Designing a minibinder for a Streptomyces NLP/P60 family protein

The target is an NLP/P60 family protein from Streptomyces.

Target sequence: MRSSAGAVGPMQFLPSTFKAYAHPVPPGGKNPPTPWDPVDAVHAAARLLCANGARNGKNLRRAIWHYNHSDAYVTQVLTIADRYAAAAPAPTGAAVKAVAFARAQLGTPYVWGGDGPAEGGFDCSGLTQAAYNAAGIPIPRVAQAQYDRGPRLPKGAQLASGDLLFFGTSPRDITHVSLYTGHGQTIDAPRPGAVVREGPANTDAPSFQGATRPAVPGGGVR

Starting binder sequence: MLTEADKEYLRRLYPGVDADEIARKFRPVLEAAPNASRELRIAIVIMMDRFAQREGRQARRRARQ

Computed backbone of the complex, before any changes:
């Protein structure tokens, strides 16, 4: 699809705008990415929607509004999008406790091998282990083992507050873990010289290897 | 994923649209986003809606002529 203004493809990107949001290339995207490919186009559009909402303090509704200049359209789009969401269970009490623990640690230094305040701080998997220990759910100490233990979320499942997000070069080389707090945000202990902090979930990054849900036994209640 | 209810929704919004064709065209996008953020789901809905709107306009134009 092409407009008279030079916008192209299913999301009507100007080529320069697409280039700004085309990377990282999503799973199922093209090499190189193209605004004509539905997978590349919708991921670039999602990044643009996120950036518009965050960059100017404007909410997501305004970014959607620009596609049709109608508040009724915005409501319709959100209603449909939310109906397509995979069912995500409400956070359990354990997930709430784990997140509350992690929030209390904001500002605590990163310490390699750190298990908590007695050692001066946390490393990435030390923080997540401590958070789930506070919630009464033991998980392994090392990020790779936390990933391998699972329970890993099935394809299509929506993230819930309390989920663990894993990053690395492959499922066998997990190098980082963060705690999902909802709304596209996480808390993690990111690296030496940093502190426990809030940040974006980065689930569209090529390093993202999947998520687990320690707080939800067996995929929820009957 | 596009269910029969989703196809009926599209048909209701855009009379004459081929909702089965829309589902086939966008299936790879839906399957490639298994942990889709809300923003990605919104982008998918916008893309499907824009496509369905164009198809519906073409169908209505043909019916009037």
């Amino acid at each position: 699809m092409r407009s008279s203004a030079g916008a192209v493809g299913p999301m009507q990107f100007l080529p320069s705008t697409f280039k700004a949001y085309a990377h990282p290339v999503p799973p199922g995207g093209k090499n190189p990415p193209t605004p004509w490919d539905p997978v590349d186009a919708v991921h670039a559009a999602a990044r643009l929607l996120c950036a518009n909402g965050a960059r100017n303090g404007k909410n997501l509704r305004r970014a959607i509004w620009h596609y049709n200049h109608s508040d009724a359209y915005v409501t319709q789009v959100l209603t449909i999008a939310d109906r397509y969401a995979a069912a995500a269970p409400a956070p359990t009490g354990a997930a709430v406790k784990a997140v509350a623990f992690a929030r209390a640690q904001l500002g605590t230094p990163y310490v390699w091998g750190g298990d908590g305040p007695a050692e001066g701080g946390f490393d990435c998997s030390g923080l997540t282990q401590a958070a789930y220990n506070a919630a009464g759910i033991p998980i392994p100490r090392v990020a790779q083992a936390q990933y391998d233990r699972g329970p890993r979320l099935p394809k299509g499942a929506q993230l819930a507050s309390g989920d663990l997000l894993f990053f690395g070069t492959s499922p066998r080389d997990i190098t980082h873990v963060s705690l999902y707090t909802g709304h596209g945000q996480t808390i993690d202990a990111p690296r030496p010289g940093a502190v426990v902090r809030e940040g974006p979930a980065n689930t569209d990054a090529p390093s993202f290897q999947g998520a687990t849900r320690p707080a939800v036994p067996g995929g929820g209640v009957r | 994923m596009l269910t029969e209810a989703d196809k009926e929704y599209l048909r209701r919004l855009y009379p004459g649209v081929d909702a089965d064709e829309i589902a086939r065209k966008f299936r790879p996008v839906l399957e490639a986003a298994p942990n889709a953020s809300r923003e990605l789901r919104i982008a998918i809905v916008i893309m499907m809606d824009r496509f369905a709107q164009r198809e519906g306009r073409q169908a209505r134009r043909r019916a009037r002529q």

All structures and changes in binding described here are computed predictions rather than measurements.

What happens when binder Val45, in helix 3, changes to Tyr? The substitution is expected to reduce affinity, so the starting design remains the baseline. Valine nestles against target Val77, Ile80 and Ala81, whereas tyrosine keeps only Ile80, and binder Ile42 loses target Leu60. The ring is probably too bulky for this closely fitted helical surface.

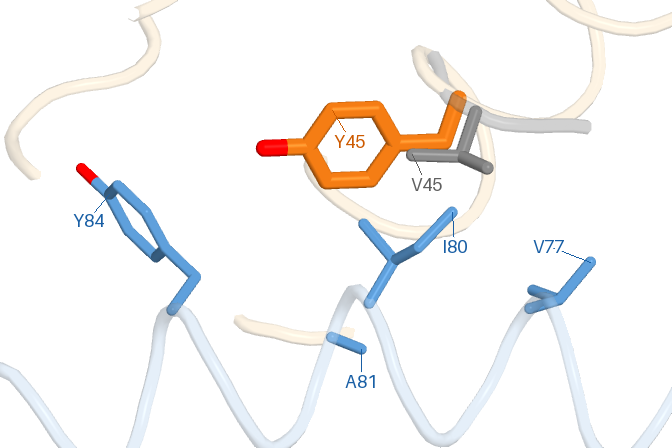
Binder Val45 to Tyr, with the old side chain gray, the new one orange, and target Val77, Ile80, Ala81 and Tyr84 blue. These views use one predicted model apiece and draw its polar contacts as dashes; the text counts only contacts that most of the models share.

How does binder Asn35 to Asp, in helix 2, fare? Computed binding goes down, and Asn35 stays. Asparagine grazes target loop residues Gly156 and Ala157, while aspartate has no lasting partner. The added negative charge may matter, but such faint contacts do not explain the result.

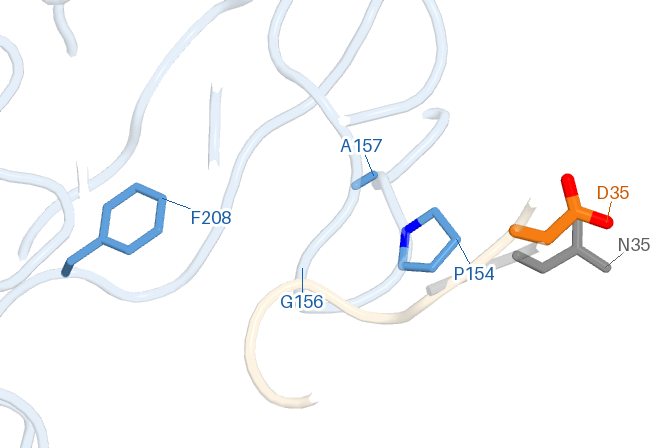
Binder Asn35 to Asp, with target Pro154, Gly156, Ala157 and Phe208.

What comes of pairing Ile46 to Trp with Arg54 to Val in binder helix 3? The pair is inferior by the score and is set aside. Tryptophan keeps target Met11 and Tyr67 but trades Val77 for Ala45, Leu48 and Leu49. Valine retains target Met1 and adds Gln12, and binder Arg50 gains a hydrogen bond to the backbone of target Met11. Extra contacts need not mean a better fit, though neither substitution can be blamed individually.

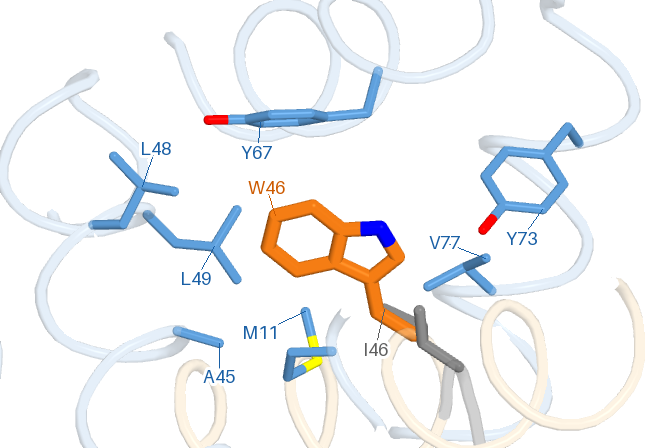
Binder Ile46 to Trp, with target Met11, Ala45, Leu48, Leu49, Tyr67 and Val77.

What if binder Ala43 to Val accompanies Val45 to Tyr, both in helix 3? This is predicted to diminish binding sharply, and the baseline stands. Alanine sits against target Val42, Ala45 and Ala46, but the variant cannot be placed reliably, so its contacts are unknown. Since the tyrosine alone costs less, crowding at binder position 43 plausibly adds to the penalty.

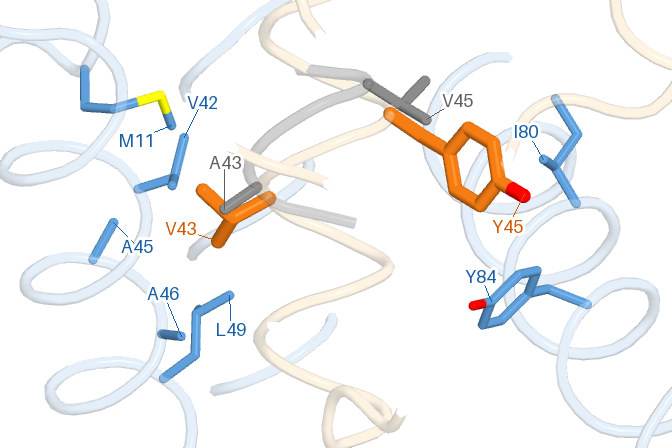
Binder Ala43 to Val and Val45 to Tyr, with target Val42, Ala45, Ala46, Ile80 and Tyr84.

How do Arg38 to Gln and Ile42 to Leu work together in binder helix 3? They are predicted to be damaging, and neither is kept. Glutamine gives up the salt bridge to target Asp82 and only brushes Ala54 and Leu60. Leucine holds target Leu60 and Ile64 but loses Leu49 and Leu78, while binder Arg41 loses its hydrogen bond to the backbone of target Ala81. Both charge and shape may contribute.

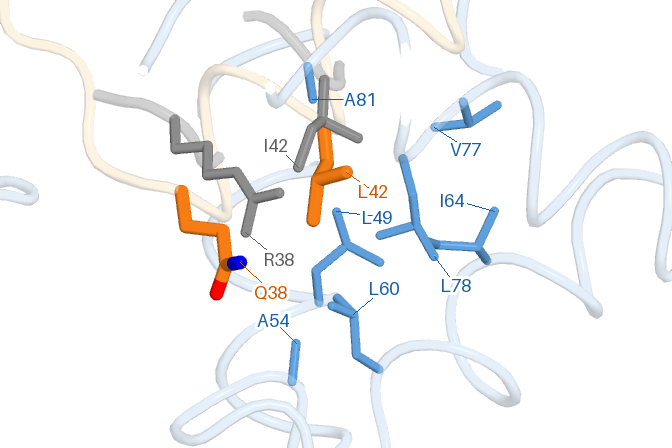
Binder Arg38 to Gln and Ile42 to Leu, with target Leu49, Ala54, Leu60, Ile64 and Leu78.

What does binder Arg38 to Met do on its own? It is expected to reduce affinity, so arginine remains. Methionine lies against target Ala81 and Asp82 but, being neutral, cannot form the salt bridge. This round suggests that the positive charge matters here.

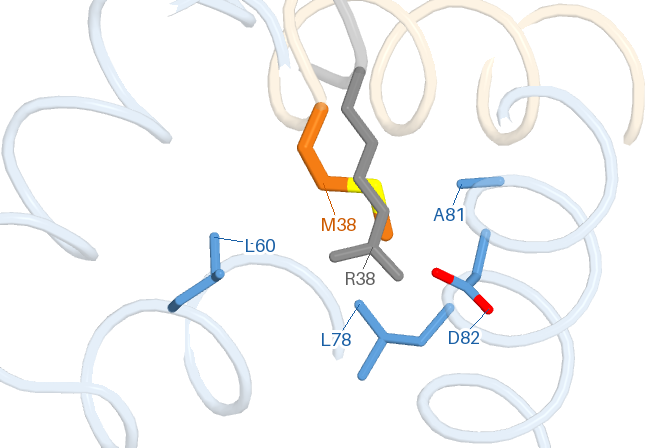
Binder Arg38 to Met, with target Leu60, Leu78, Ala81 and Asp82.

How does binder Val45 to Trp compare with the baseline? It is inferior by the score and is dropped. Tryptophan touches target Val77 and Ile80 but misses Ala81, and binder Ile42 again parts from target Leu60. The resemblance to tyrosine suggests that large rings here disturb the neighbouring packing.

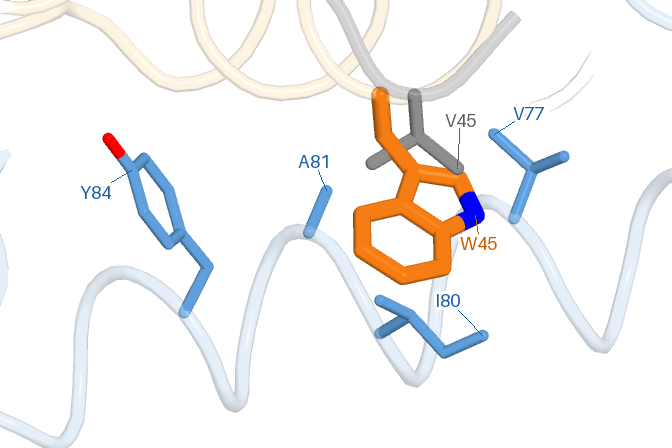
Binder Val45 to Trp, with target Val77, Ile80, Ala81 and Tyr84.

What follows from Arg41 to Val plus Ile46 to Val in binder helix 3? Computed binding goes down, leaving the baseline unchanged. Arginine hydrogen-bonds to the backbone of target Ala81 and lies along Tyr84 and Ala85, while isoleucine meets target Met11, Tyr67 and Val77. Shorter side chains might forfeit some of this, but the variant's placement is too uncertain to tell.

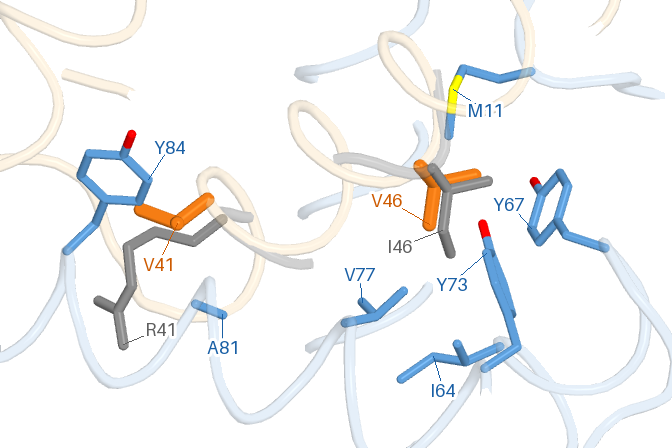
Binder Arg41 to Val and Ile46 to Val, with target Met11, Tyr67, Val77, Ala81 and Tyr84.

What is the effect of binder Glu31 to Asp, in helix 2? It is predicted to be tolerated, with binding about the same, and is not adopted. Neither side chain holds a steady contact with the target, which probably explains why shortening it matters little.

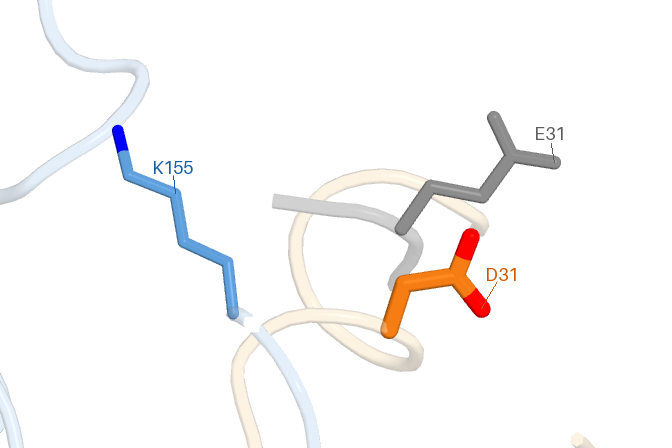
Binder Glu31 to Asp, with target Lys155.

Where does binder Ala43 to Arg lead? It is predicted to diminish binding, and alanine stays. Arginine meets target Leu49 in place of Val42, Ala45 and Ala46, and the binder shifts. Although its Phe51 picks up target Met1, its Glu39, Leu40 and Ile46 lose target Cys50, His43 and Met11, respectively. There appears to be little room for a long, charged side chain.

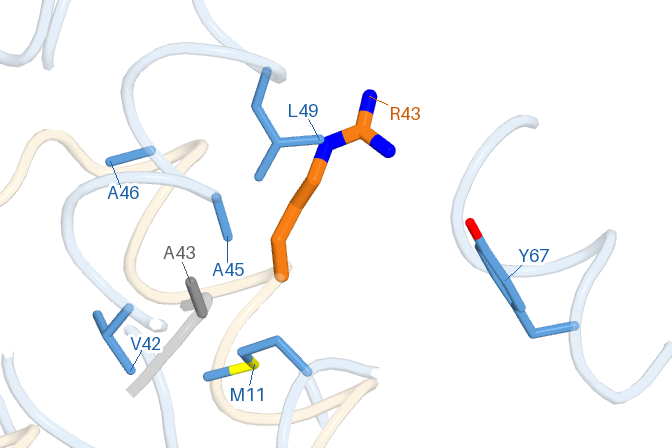
Binder Ala43 to Arg, with target Val42, Ala45, Ala46 and Leu49.

What about binder Arg54 to Phe, in helix 3? This substitution is expected to enhance affinity and enters the baseline. The contact moves from target Met1 to Pro10, a loop residue whose ring may suit an aromatic partner. Elsewhere, binder Phe26, Pro28 and Pro34 gain target Val42, Val39 and Ala86, respectively, while binder Ile46 and Met47 lose some packing, so the benefit may not be purely local.

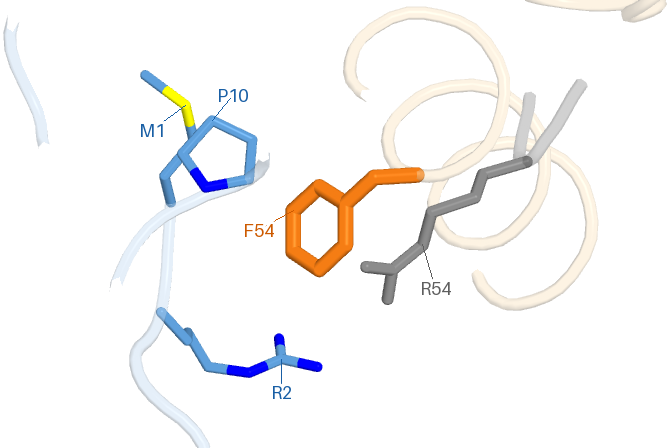
Binder Arg54 to Phe, with target Met1, Arg2 and Pro10.

How does this baseline respond to binder Met47 to Thr, in helix 3? Computed binding goes up, and threonine is carried forward. It keeps target Met11 and Val42 and exchanges Ala45 for Ala41. Binder Phe51 now reaches target Trp36 and Ala41, and binder Ile44 reaches target Tyr84. The shorter side chain may let its neighbours settle closer.

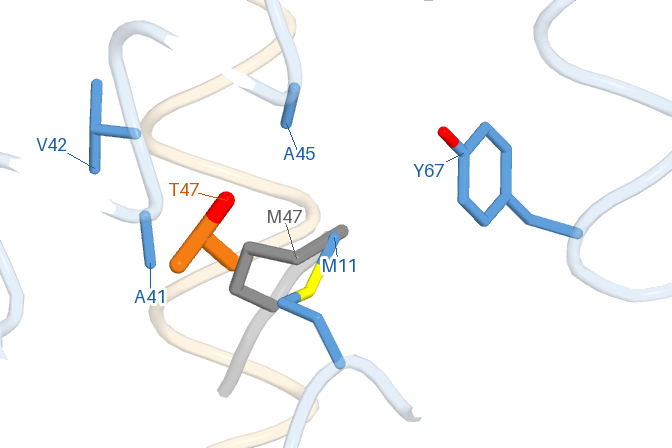
Binder Met47 to Thr, with target Met11, Ala41, Val42 and Ala45.

What results from binder Phe26 to Tyr, in helix 2? The change is predicted to be damaging, so phenylalanine is retained. Both rings rest on target Pro38 and Val42. However, binder Thr47 loses target Ala41, and binder Phe51 loses target Trp36 and Pro38. Accommodating a hydroxyl beside this nonpolar patch may unsettle the nearby packing.

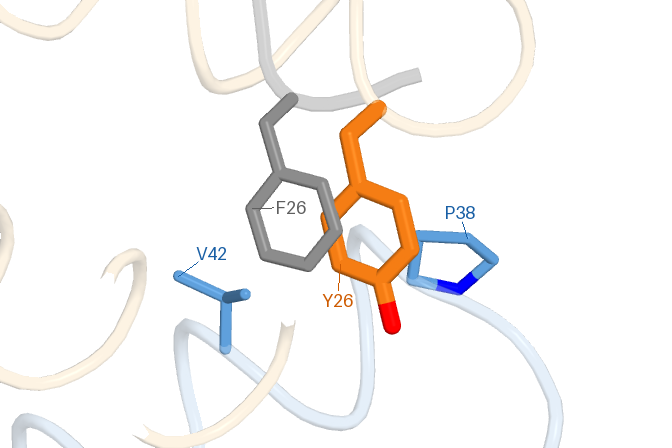
Binder Phe26 to Tyr, with target Pro38 and Val42.

How does a round combining binder Arg41 to Ile and Phe54 to Val turn out? It is inferior by the score, and the baseline holds. Isoleucine keeps target Ala81 and Ala85 but loses Tyr84 and the backbone hydrogen bond. Valine touches target Pro10 without reaching Trp36, which phenylalanine also contacts in this baseline. Either substitution, or both, could be responsible.

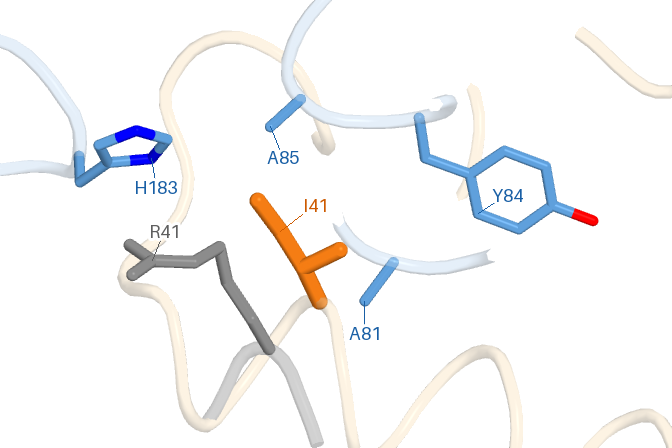
Binder Arg41 to Ile, with target Ala81, Tyr84, Ala85 and His183.

What happens with binder Tyr9 to Arg in helix 1 and Ile42 to Val in helix 3? Together they are predicted to boost binding, and both join the baseline. Arginine preserves the hydrogen bond to target Gln76 and adds packing against Gln76 and Ile80. Valine keeps target Leu60 and Ile64, trading Leu49 and Leu78 for Val77. Binder Asp49 gains a hydrogen bond to target Tyr73, while binder Ala43 loses target Val42. A closer fit along the target helix bearing Tyr73 and Gln76 may explain the gain, but neither substitution can claim it alone.

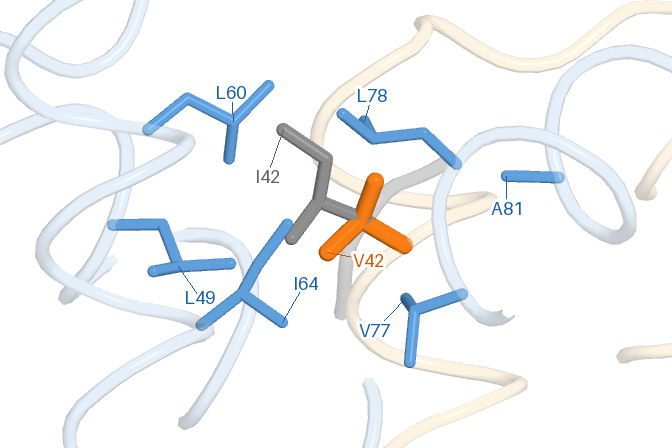
Binder Ile42 to Val, with target Leu49, Leu60, Ile64, Val77 and Leu78.

The best design overall carries Tyr9 to Arg, Ile42 to Val, Met47 to Thr and Arg54 to Phe. It is far superior to the start by the score, and its interface is predicted with confidence.

Final binder sequence: MLTEADKERLRRLYPGVDADEIARKFRPVLEAAPNASRELRVAIVITMDRFAQFEGRQARRRARQ

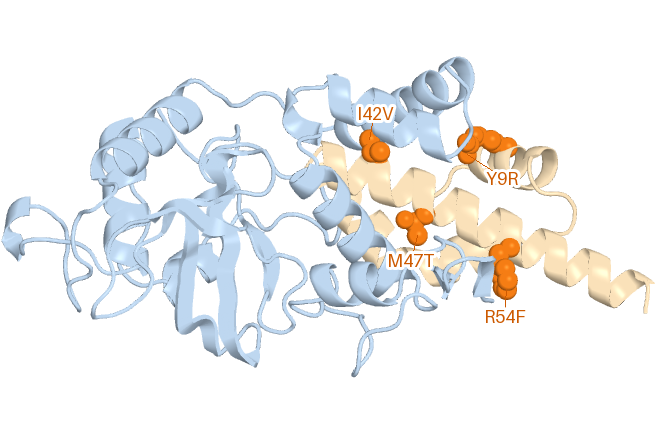
The final complex, with the target pale blue, the binder pale orange and the side chains that differ from the start as orange spheres.

Against this target, the predictions favor an interface carried by binder helix 3, with compact side chains at its centre: Ala43, Val45 and Thr47, alongside aliphatic Val42 and Ile46. Further along, they favor aromatic Phe54, which joins binder Phe51 against target Pro10 and Trp36, and in binder helix 2 they prefer nonpolar Phe26.

Polar contacts border this core. Binder Arg38 and Asp6 pair with target Asp82 and Arg83, respectively, while binder Arg41, Arg9 and Asp49 supply hydrogen bonds. The preferences at binder positions 9, 41, 42 and 46 are less certain because they rest on paired substitutions, and binder Asp6, Asp49 and Phe51 are never varied. On the binder, the predictions argue against large rings at 45, added bulk at 43, a neutral residue at 38, aspartate at 35 and tyrosine at 26.